# Tuning a nanobody against a Sulfitobacter Hint domain protein

The target was a Hint domain-containing protein from the bacterium Sulfitobacter, and the sequence used may represent just one of its domains.

Target sequence: MKREAFIKLCGETLYHVSAATNENQIAARGLMSAAALAAQADIEPADIALRKHRIIIDGTATLNHQLPLLKGRARTASFLEGHSLKTWAMQLDQRVFLGTATKLDALKGSFELPTTVFALDSGLVFDAFVDDLYLSPINSGNADRLPALRGDWIYVPARSSVQDFRTNRQKRGLVKNRDTVREISLTCAIPPEVLKSLRV

Starting nanobody (VHH): QVQLVESGGGLVQPRGSLRLSCAASGFTSSIYAMSWYRQAPGKEREMVSTIVIGPDLTNYSDSVKGRFTISRDNAKNTVYLHMNSLKPEDTAVYYCNAHTRRDSPWGQGTQVTVSS

Here is the predicted structure of the unmutated complex.
Amino acid sequence: MKREAFIKLCGETLYHVSAATNENQIAARGLMSAAALAAQADIEPADIALRKHRIIIDGTATLNHQLPLLKGRARTASFLEGHSLKTWAMQLDQRVFLGTATKLDALKGSFELPTTVFALDSGLVFDAFVDDLYLSPINSGNADRLPALRGDWIYVPARSSVQDFRTNRQKRGLVKNRDTVREISLTCAIPPEVLKSLRV
Amino acid sequence: QVQLVESGGGLVQPRGSLRLSCAASGFTSSIYAMSWYRQAPGKEREMVSTIVIGPDLTNYSDSVKGRFTISRDNAKNTVYLHMNSLKPEDTAVYYCNAHTRRDSPWGQGTQVTVSS
Repeated sequence: MKREAFIKLCGETLYHVSAATNENQIAARGLMSAAALAAQADIEPADIALRKHRIIIDGTATLNHQLPLLKGRARTASFLEGHSLKTWAMQLDQRVFLGTATKLDALKGSFELPTTVFALDSGLVFDAFVDDLYLSPINSGNADRLPALRGDWIYVPARSSVQDFRTNRQKRGLVKNRDTVREISLTCAIPPEVLKSLRV
Repeated sequence: QVQLVESGGGLVQPRGSLRLSCAASGFTSSIYAMSWYRQAPGKEREMVSTIVIGPDLTNYSDSVKGRFTISRDNAKNTVYLHMNSLKPEDTAVYYCNAHTRRDSPWGQGTQVTVSS
């Protein structure tokens, strides 16, 4: 899609929500996926998957738990195409997640801890990262909220047309509010000097 | 794998000018940003300037703002650092750093020496 269509779908500002204890490491290291943070500490991605508790990497980076995948795990697994619950958890750990303004309060509440929020210009994020930027019509982790099928296909490339995003929703029975974006994700990091330039 | 080659360093008098170049090759994925860092003997490597490639958004450290300019060649994965009004404290090895999808490779560095 074009830049202006992305902004219309996702809003003018995107938000990354993290534990407040992560503010300094994010300023120093940028926005990194859980898997990338683990890899820098020589921890295998499989060893952090389906974590019941928050993990502190190198004494500096807190990874949030994955309890929503574990609650109702049989139901959640039954909605997965092409994945086990573990391989799905590992897929989520490869991504940097961003939210829209309408999802910000829900994202903050999911931490059960004090949070920090990084507000980013959505147009600049698109300009810098369009080839690694994805829109999802459904949340990745909580099937109890929206009991619908999930798989790799929920991550629609930002270069895809608006119609491709709407078609993705329709194929999965998500017919209300055809332009609703539930999640935004990156398959790459945002380096600290780039993050500084994108903040609003 | 991306390889970075810096050039354009040398010996220059105070208040002189230099242009550094960093050419990226070994294309495998898009470069999102390119940065210049410098390291003086006995000091930590510090950021000098960054360009975010998509929006061509630039930033500078306070120590070089107004004296240095980062730019890129539209046709190439090449960035330049135009250094003006050079001071002895600008003496350092200057490194190019690129950010790709998977890694952030460094160049070998080029020496800039501003004579006293």

The target's site combined helices and loops. The helices offered hydrophobic L124, A128, F129 and V194 alongside polar D127, E193 and S197, while the loops added D131, D132, C188 and P191. Numbering here is sequential along each chain and follows no antibody scheme.

At the start, the binder's CDR1 met target F129, CDR2 lay against the helices, and CDR3 reached D132, P191 and E193. A script chose the mutations, applying each round's to the best design so far, called the working design. Every structure and outcome here was computed, and no binding was measured.

## Round 1: V52I

For the V52I variant, binding was expected to be stronger than the starting design's. In CDR2, the binder's V52 had rested against target V194. Isoleucine kept that contact, and the binder's framework residue Y37 gained packing against target E193. One extra carbon plausibly filled this hydrophobic spot more snugly. V52I entered the working design.

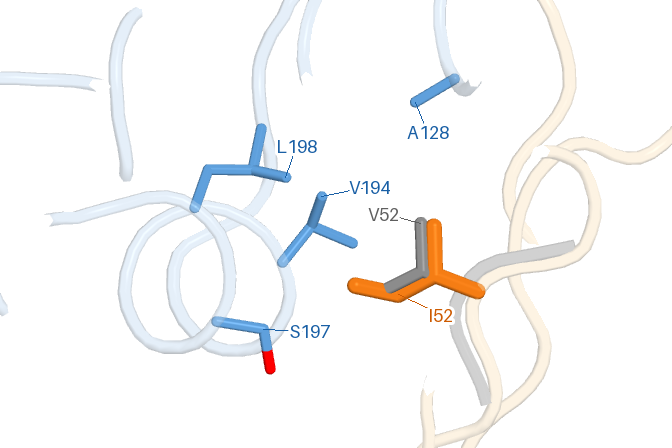
V52I beside target A128, V194, S197 and L198, with the old side chain in gray, the new one in orange and target residues in blue. Only one of the repeated predictions is pictured each time, with dashes for its possible hydrogen bonds; the text goes by what most predictions agree on, which may be fewer bonds.

## Round 2: Y32W, T50K and P55Y

Next came Y32W, T50K and P55Y, which together were predicted to hurt binding badly. Beforehand, Y32 in CDR1 had touched target F129, while in CDR2, T50 had met E193 and P55 had met D127 and A128.

The variant could not be placed reliably on the target, so its new contacts were unknown. Three larger side chains may have crowded the interface, but no single one could be blamed. All three were dropped.

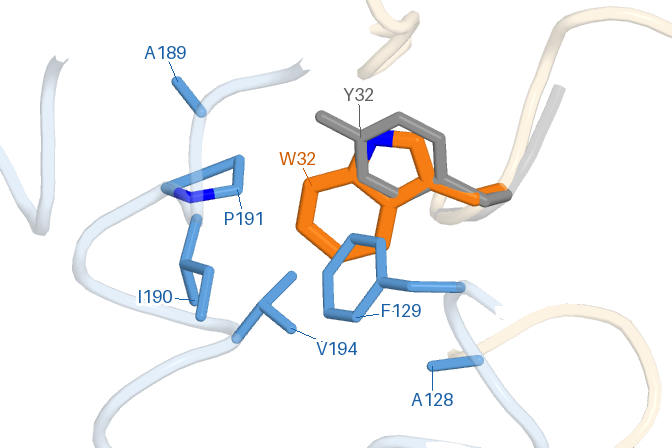
Y32W, with the variant overlaid on the earlier pose, near target F129, A189, P191 and V194.

## Round 3: P55H

With P55H engineered into the binder, the target was predicted to find it a far looser partner. Proline had sat against target D127 and A128, whereas histidine gave no trustworthy binding arrangement. Proline is compact and restricts the backbone, so replacing it may have both loosened CDR2 and pushed too much bulk toward the helix. P55 stayed.

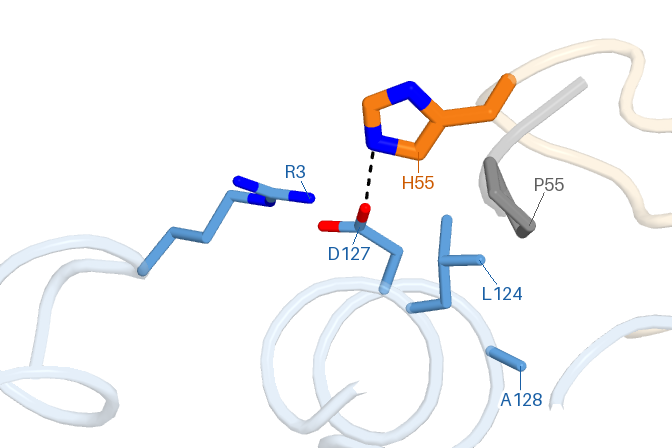
P55H near target R3, L124, D127 and A128.

## Round 4: A33F

Relative to the working design, A33F was predicted to bind far worse. The binder's A33, in CDR1, had only grazed target V194, and with phenylalanine the docking became uncertain. A light contact need not mean spare room, and the ring probably needed more space than this position offered. Alanine was retained.

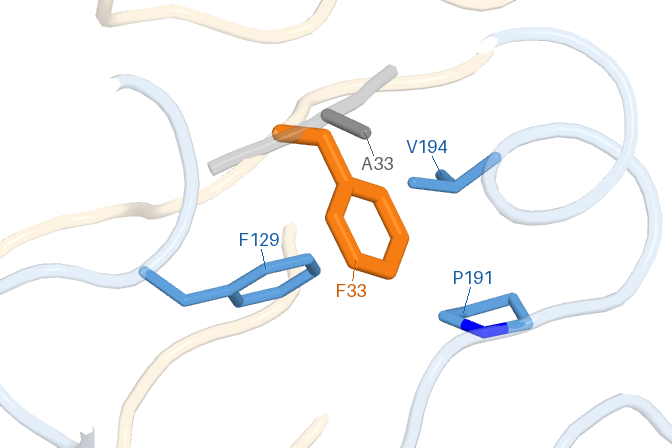
A33F near target F129, P191 and V194.

## Round 5: P55R

When P55R was made, predicted binding fell steeply. Arginine might look like a natural partner for target D127, which the proline had touched, but no dependable complex emerged. Together with the histidine result, this suggested that proline's shape mattered more here than a chance at polar contacts. The mutation was discarded.

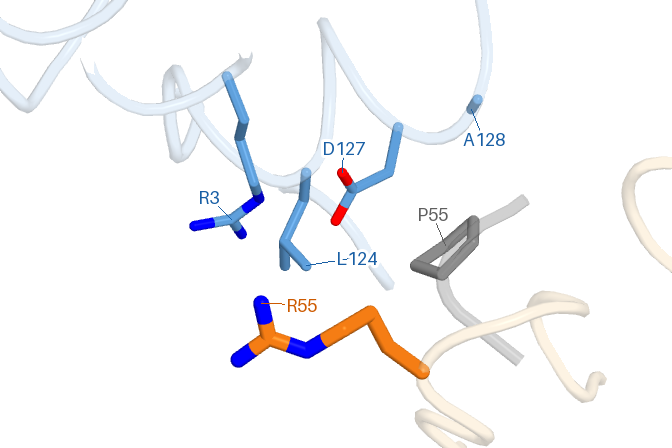
P55R alongside target R3, L124, D127 and A128.

## Round 6: R101M

With R101M, the modelled binder held the target much less firmly. R101 in CDR3 had leaned on target D132 and formed a salt bridge with it, while the methionine variant had no well-defined placement. Methionine is long and flexible but uncharged, which pointed to the lost charge pairing as the likely cause. R101 was kept.

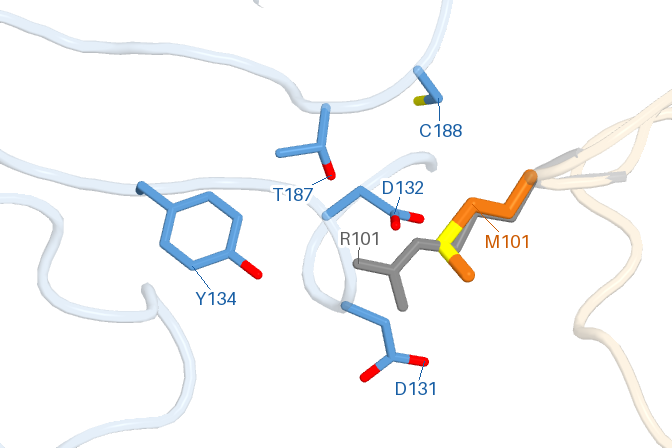
R101M near target D131, D132, Y134, T187 and C188.

## Round 7: Y32F

For the Y32F variant, binding was expected to be on par with the working design's. Phenylalanine preserved the tyrosine's contact with target F129 and also reached P191, while the binder's L57 picked up target S197. The tyrosine hydroxyl seemed dispensable, but the added contacts brought no clear benefit, so Y32 remained.

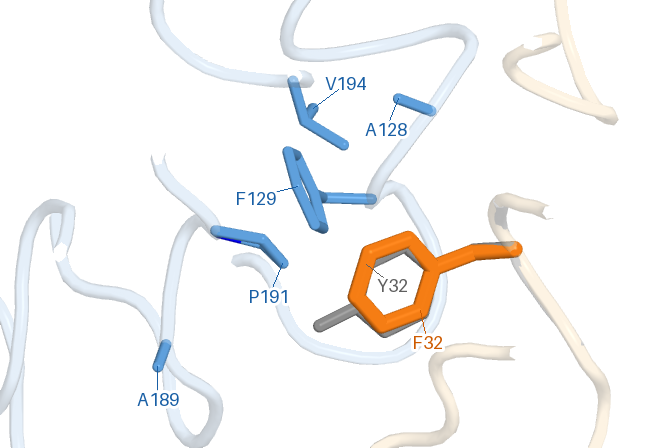
Y32F among target A128, F129, A189, P191 and V194.

## Round 8: L57Y

Next came L57Y, which was predicted to hurt binding. Leucine at this CDR2 position had touched target L124, and tyrosine touched both L124 and S197, but its neighbours rearranged. The binder's I52 traded target V194 for A128 and S197, P55 lost A128, and N59 gained packing against S197 while losing its hydrogen bond to the E193 backbone. Accommodating the tyrosine apparently cost more than it returned, and it was not kept.

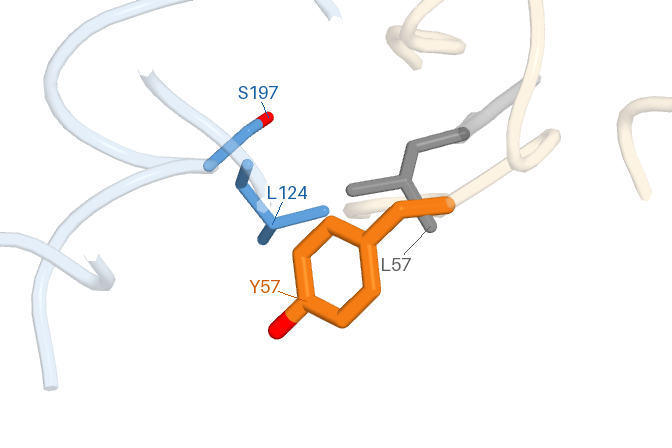
L57Y beside target L124 and S197.

## Round 9: G54R

With G54R engineered in, the target was predicted to find the binder a tighter partner. Glycine in CDR2 had only skimmed target D127 and A128. Arginine hydrogen-bonded to the backbone of both, lay against D127 and formed a salt bridge with D131. Elsewhere, the binder's L57 gained target S197 and P55 lost A128.

A long, positive side chain suited this acidic patch, apparently enough to outweigh the like charge of target R159 nearby. G54R joined V52I in the working design.

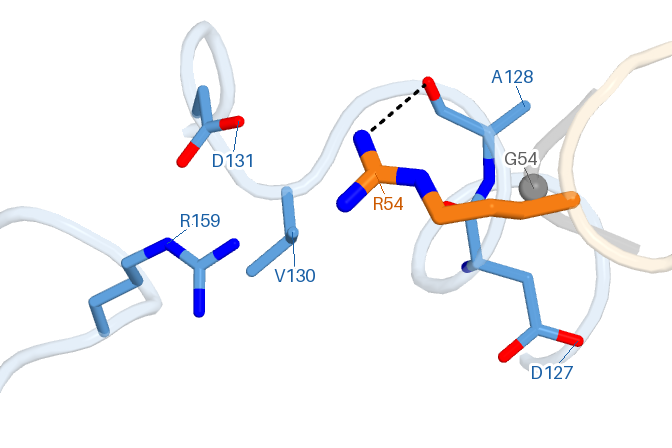
G54R near target D127, A128, V130, D131 and R159.

## Round 10: H99K

Relative to the working design, H99K was computed to bind far worse. H99 in CDR3 had nestled against target P191 and E193 and hydrogen-bonded to the latter. With lysine, no convincing placement was found. Although lysine could in principle pair with E193, a flexible charged chain was probably a poor substitute for a flat ring against P191. H99 stayed.

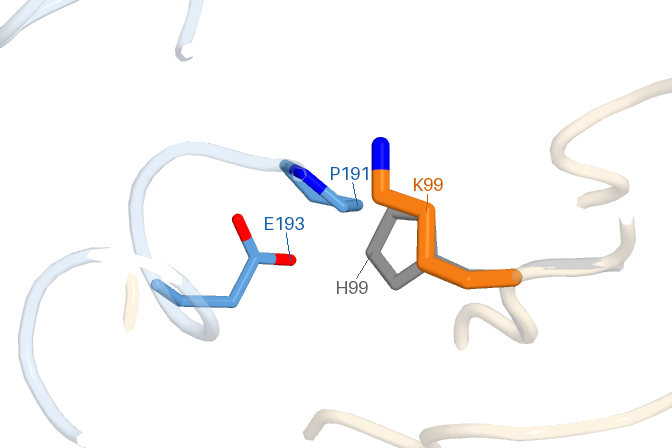
H99K, with the variant overlaid on the earlier pose, beside target P191 and E193.

## Round 11: N59L

When N59L was made, predicted binding dropped sharply. N59 in CDR2 had hydrogen-bonded to target S197 and the E193 backbone. Leucine's side chain could make neither bond and instead pressed against V194 and S197.

The binder shifted, and although Y32 and R54 gained some packing, L57 lost target L124 and S197, and R54 lost its bond to the D127 backbone. The asparagine's hydrogen bonds had probably kept CDR2 aligned, and N59 was retained.

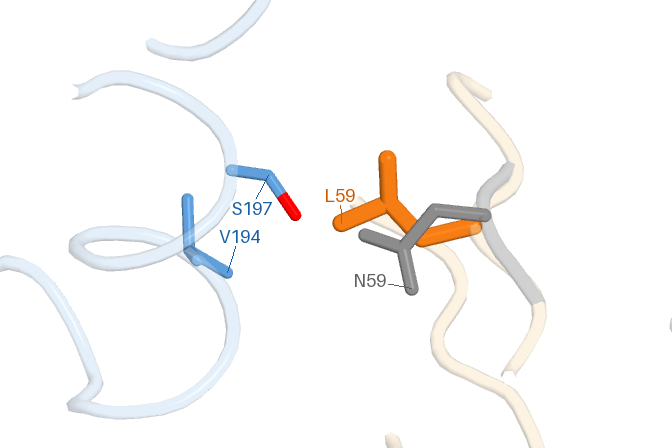
N59L, with the old binder overlaid on the new pose, beside target V194 and S197.

## Round 12: L57F

With L57F, the modelled binder held the target about as firmly as before. The binder changed position, and residue 57 moved from target L124 and S197 to D127 and A128. Among other exchanges, the binder's I52 swapped target V194 for F129, which Y32 released.

Gains and losses seemed to cancel, so L57 remained. Since phenylalanine was tolerated, the earlier trouble with tyrosine was unlikely to have come from the ring alone.

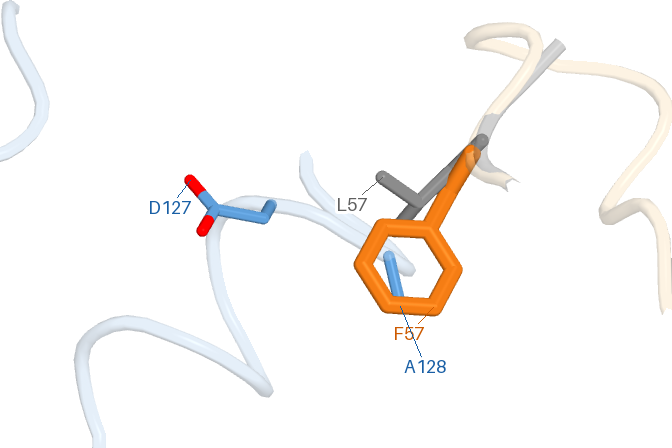
L57F, with the old binder overlaid on the new pose, beside target D127 and A128.

## Round 13: Y32K, H99F and T100A

For the variant carrying Y32K, H99F and T100A, binding was expected to be stronger than the working design's. Y32 had touched target F129 and P191 and hydrogen-bonded to the A189 backbone. Lysine kept F129, bonded to the A128 backbone and formed a salt bridge with D132.

In CDR3, F99 retained target P191 and added F129, giving up histidine's contacts with E193. The binder's S35 also lost its hydrogen bond to E193, and position 100 had no lasting contact before or after.

The new charge pair and a more hydrophobic ring were both plausible contributors, but no mutation was tested alone. All three were carried forward.

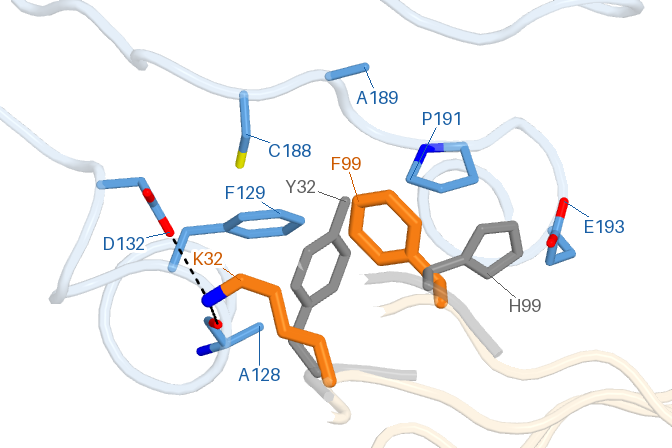
Y32K and H99F among target A128, F129, D132, A189, P191 and E193.

## Round 14: T28I

Next came T28I, which left predicted binding essentially unchanged. Neither threonine nor isoleucine at this CDR1 position engaged the target consistently, so the added hydrophobic surface presumably had nothing to meet. T28 stayed.

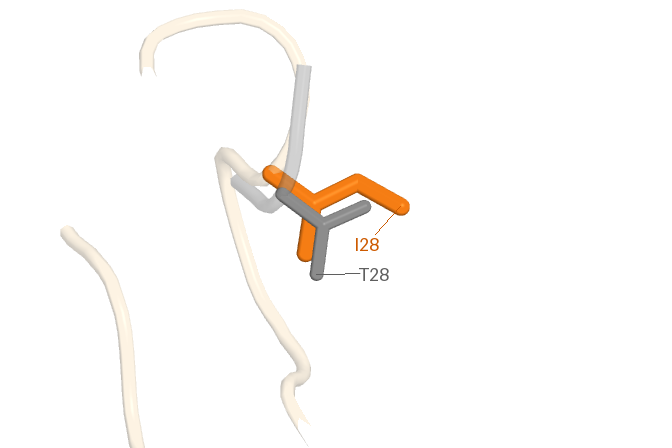
T28I, with no target residue close enough to be drawn.

## Round 15: R102N

With R102N engineered in, the target was predicted to find the binder much the same partner. Neither side chain made a persistent contact from this CDR3 position. Unlike at neighbouring R101, the charge seemed expendable, probably because it had no acidic partner on the target. The mutation was not adopted.

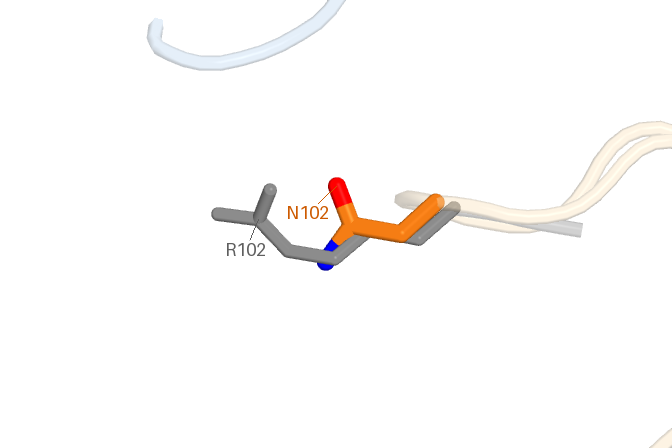
R102N, with no target residue within drawing range.

## Round 16: T58A

Relative to the working design, T58A was predicted to bind better. T58 in CDR2 had only brushed target S197, and alanine made no sustained contact, so the contacts did not explain the gain. T58A was kept.

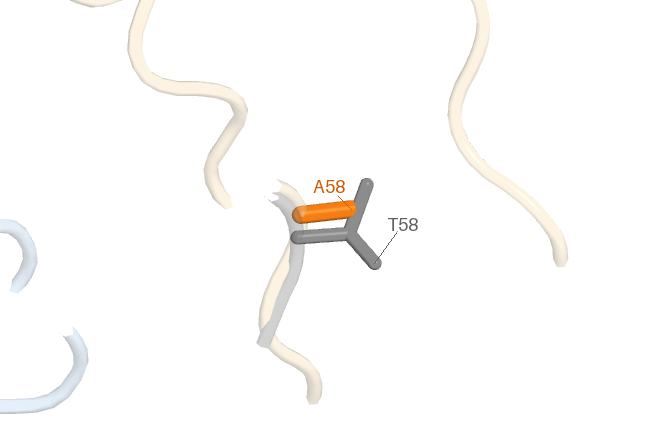
T58A, with no target residue near enough to appear.

## The resulting design

The best design overall carried Y32K, V52I, G54R, T58A, H99F and T100A. It was predicted to bind far better than the starting nanobody, with a confidently modelled interface.

Final sequence: QVQLVESGGGLVQPRGSLRLSCAASGFTSSIKAMSWYRQAPGKEREMVSTIIIRPDLANYSDSVKGRFTISRDNAKNTVYLHMNSLKPEDTAVYYCNAFARRDSPWGQGTQVTVSS

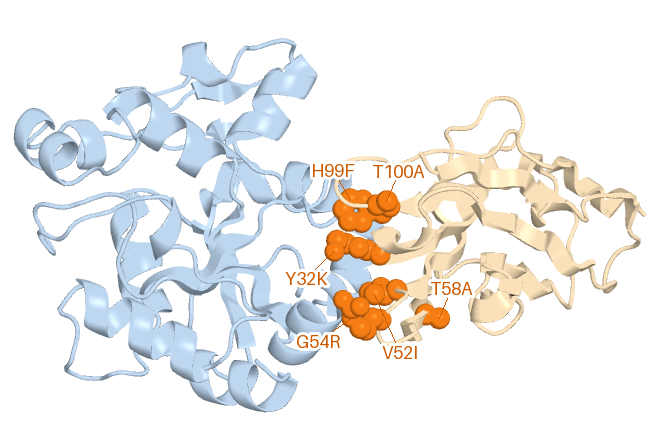
The whole final complex, with the target in pale blue, the binder in pale orange and side chains that differ from the start as orange spheres.

## What this target wants from a binder

The predictions favored positive side chains aimed at the target's acidic stretch from D127 to D132. In the final complex, the binder's K32 and R101 both formed salt bridges with D132. R54 held D127 through packing and a backbone hydrogen bond, although its earlier bridge to D131 no longer appeared.

They also favored well-fitted hydrophobic residues on the binder: I52 against target V194, F99 against F129 and P191, and P55 and L57 against L124. Polar anchors completed the interface, with N59 bonding to target S197 and the E193 backbone, and Y37 to E193. Alanine was preferred to threonine at position 58, for unclear reasons.

The changes at binder positions 28 and 102 made little difference. The predictions argued against replacing P55, putting a bulky ring at 33 or tyrosine at 57, and removing the hydrogen bonds of N59 or the charge of R101. Nor was a nearby acid enough to justify a positive charge, since both arginine at 55 and lysine at 99 sharply weakened predicted binding.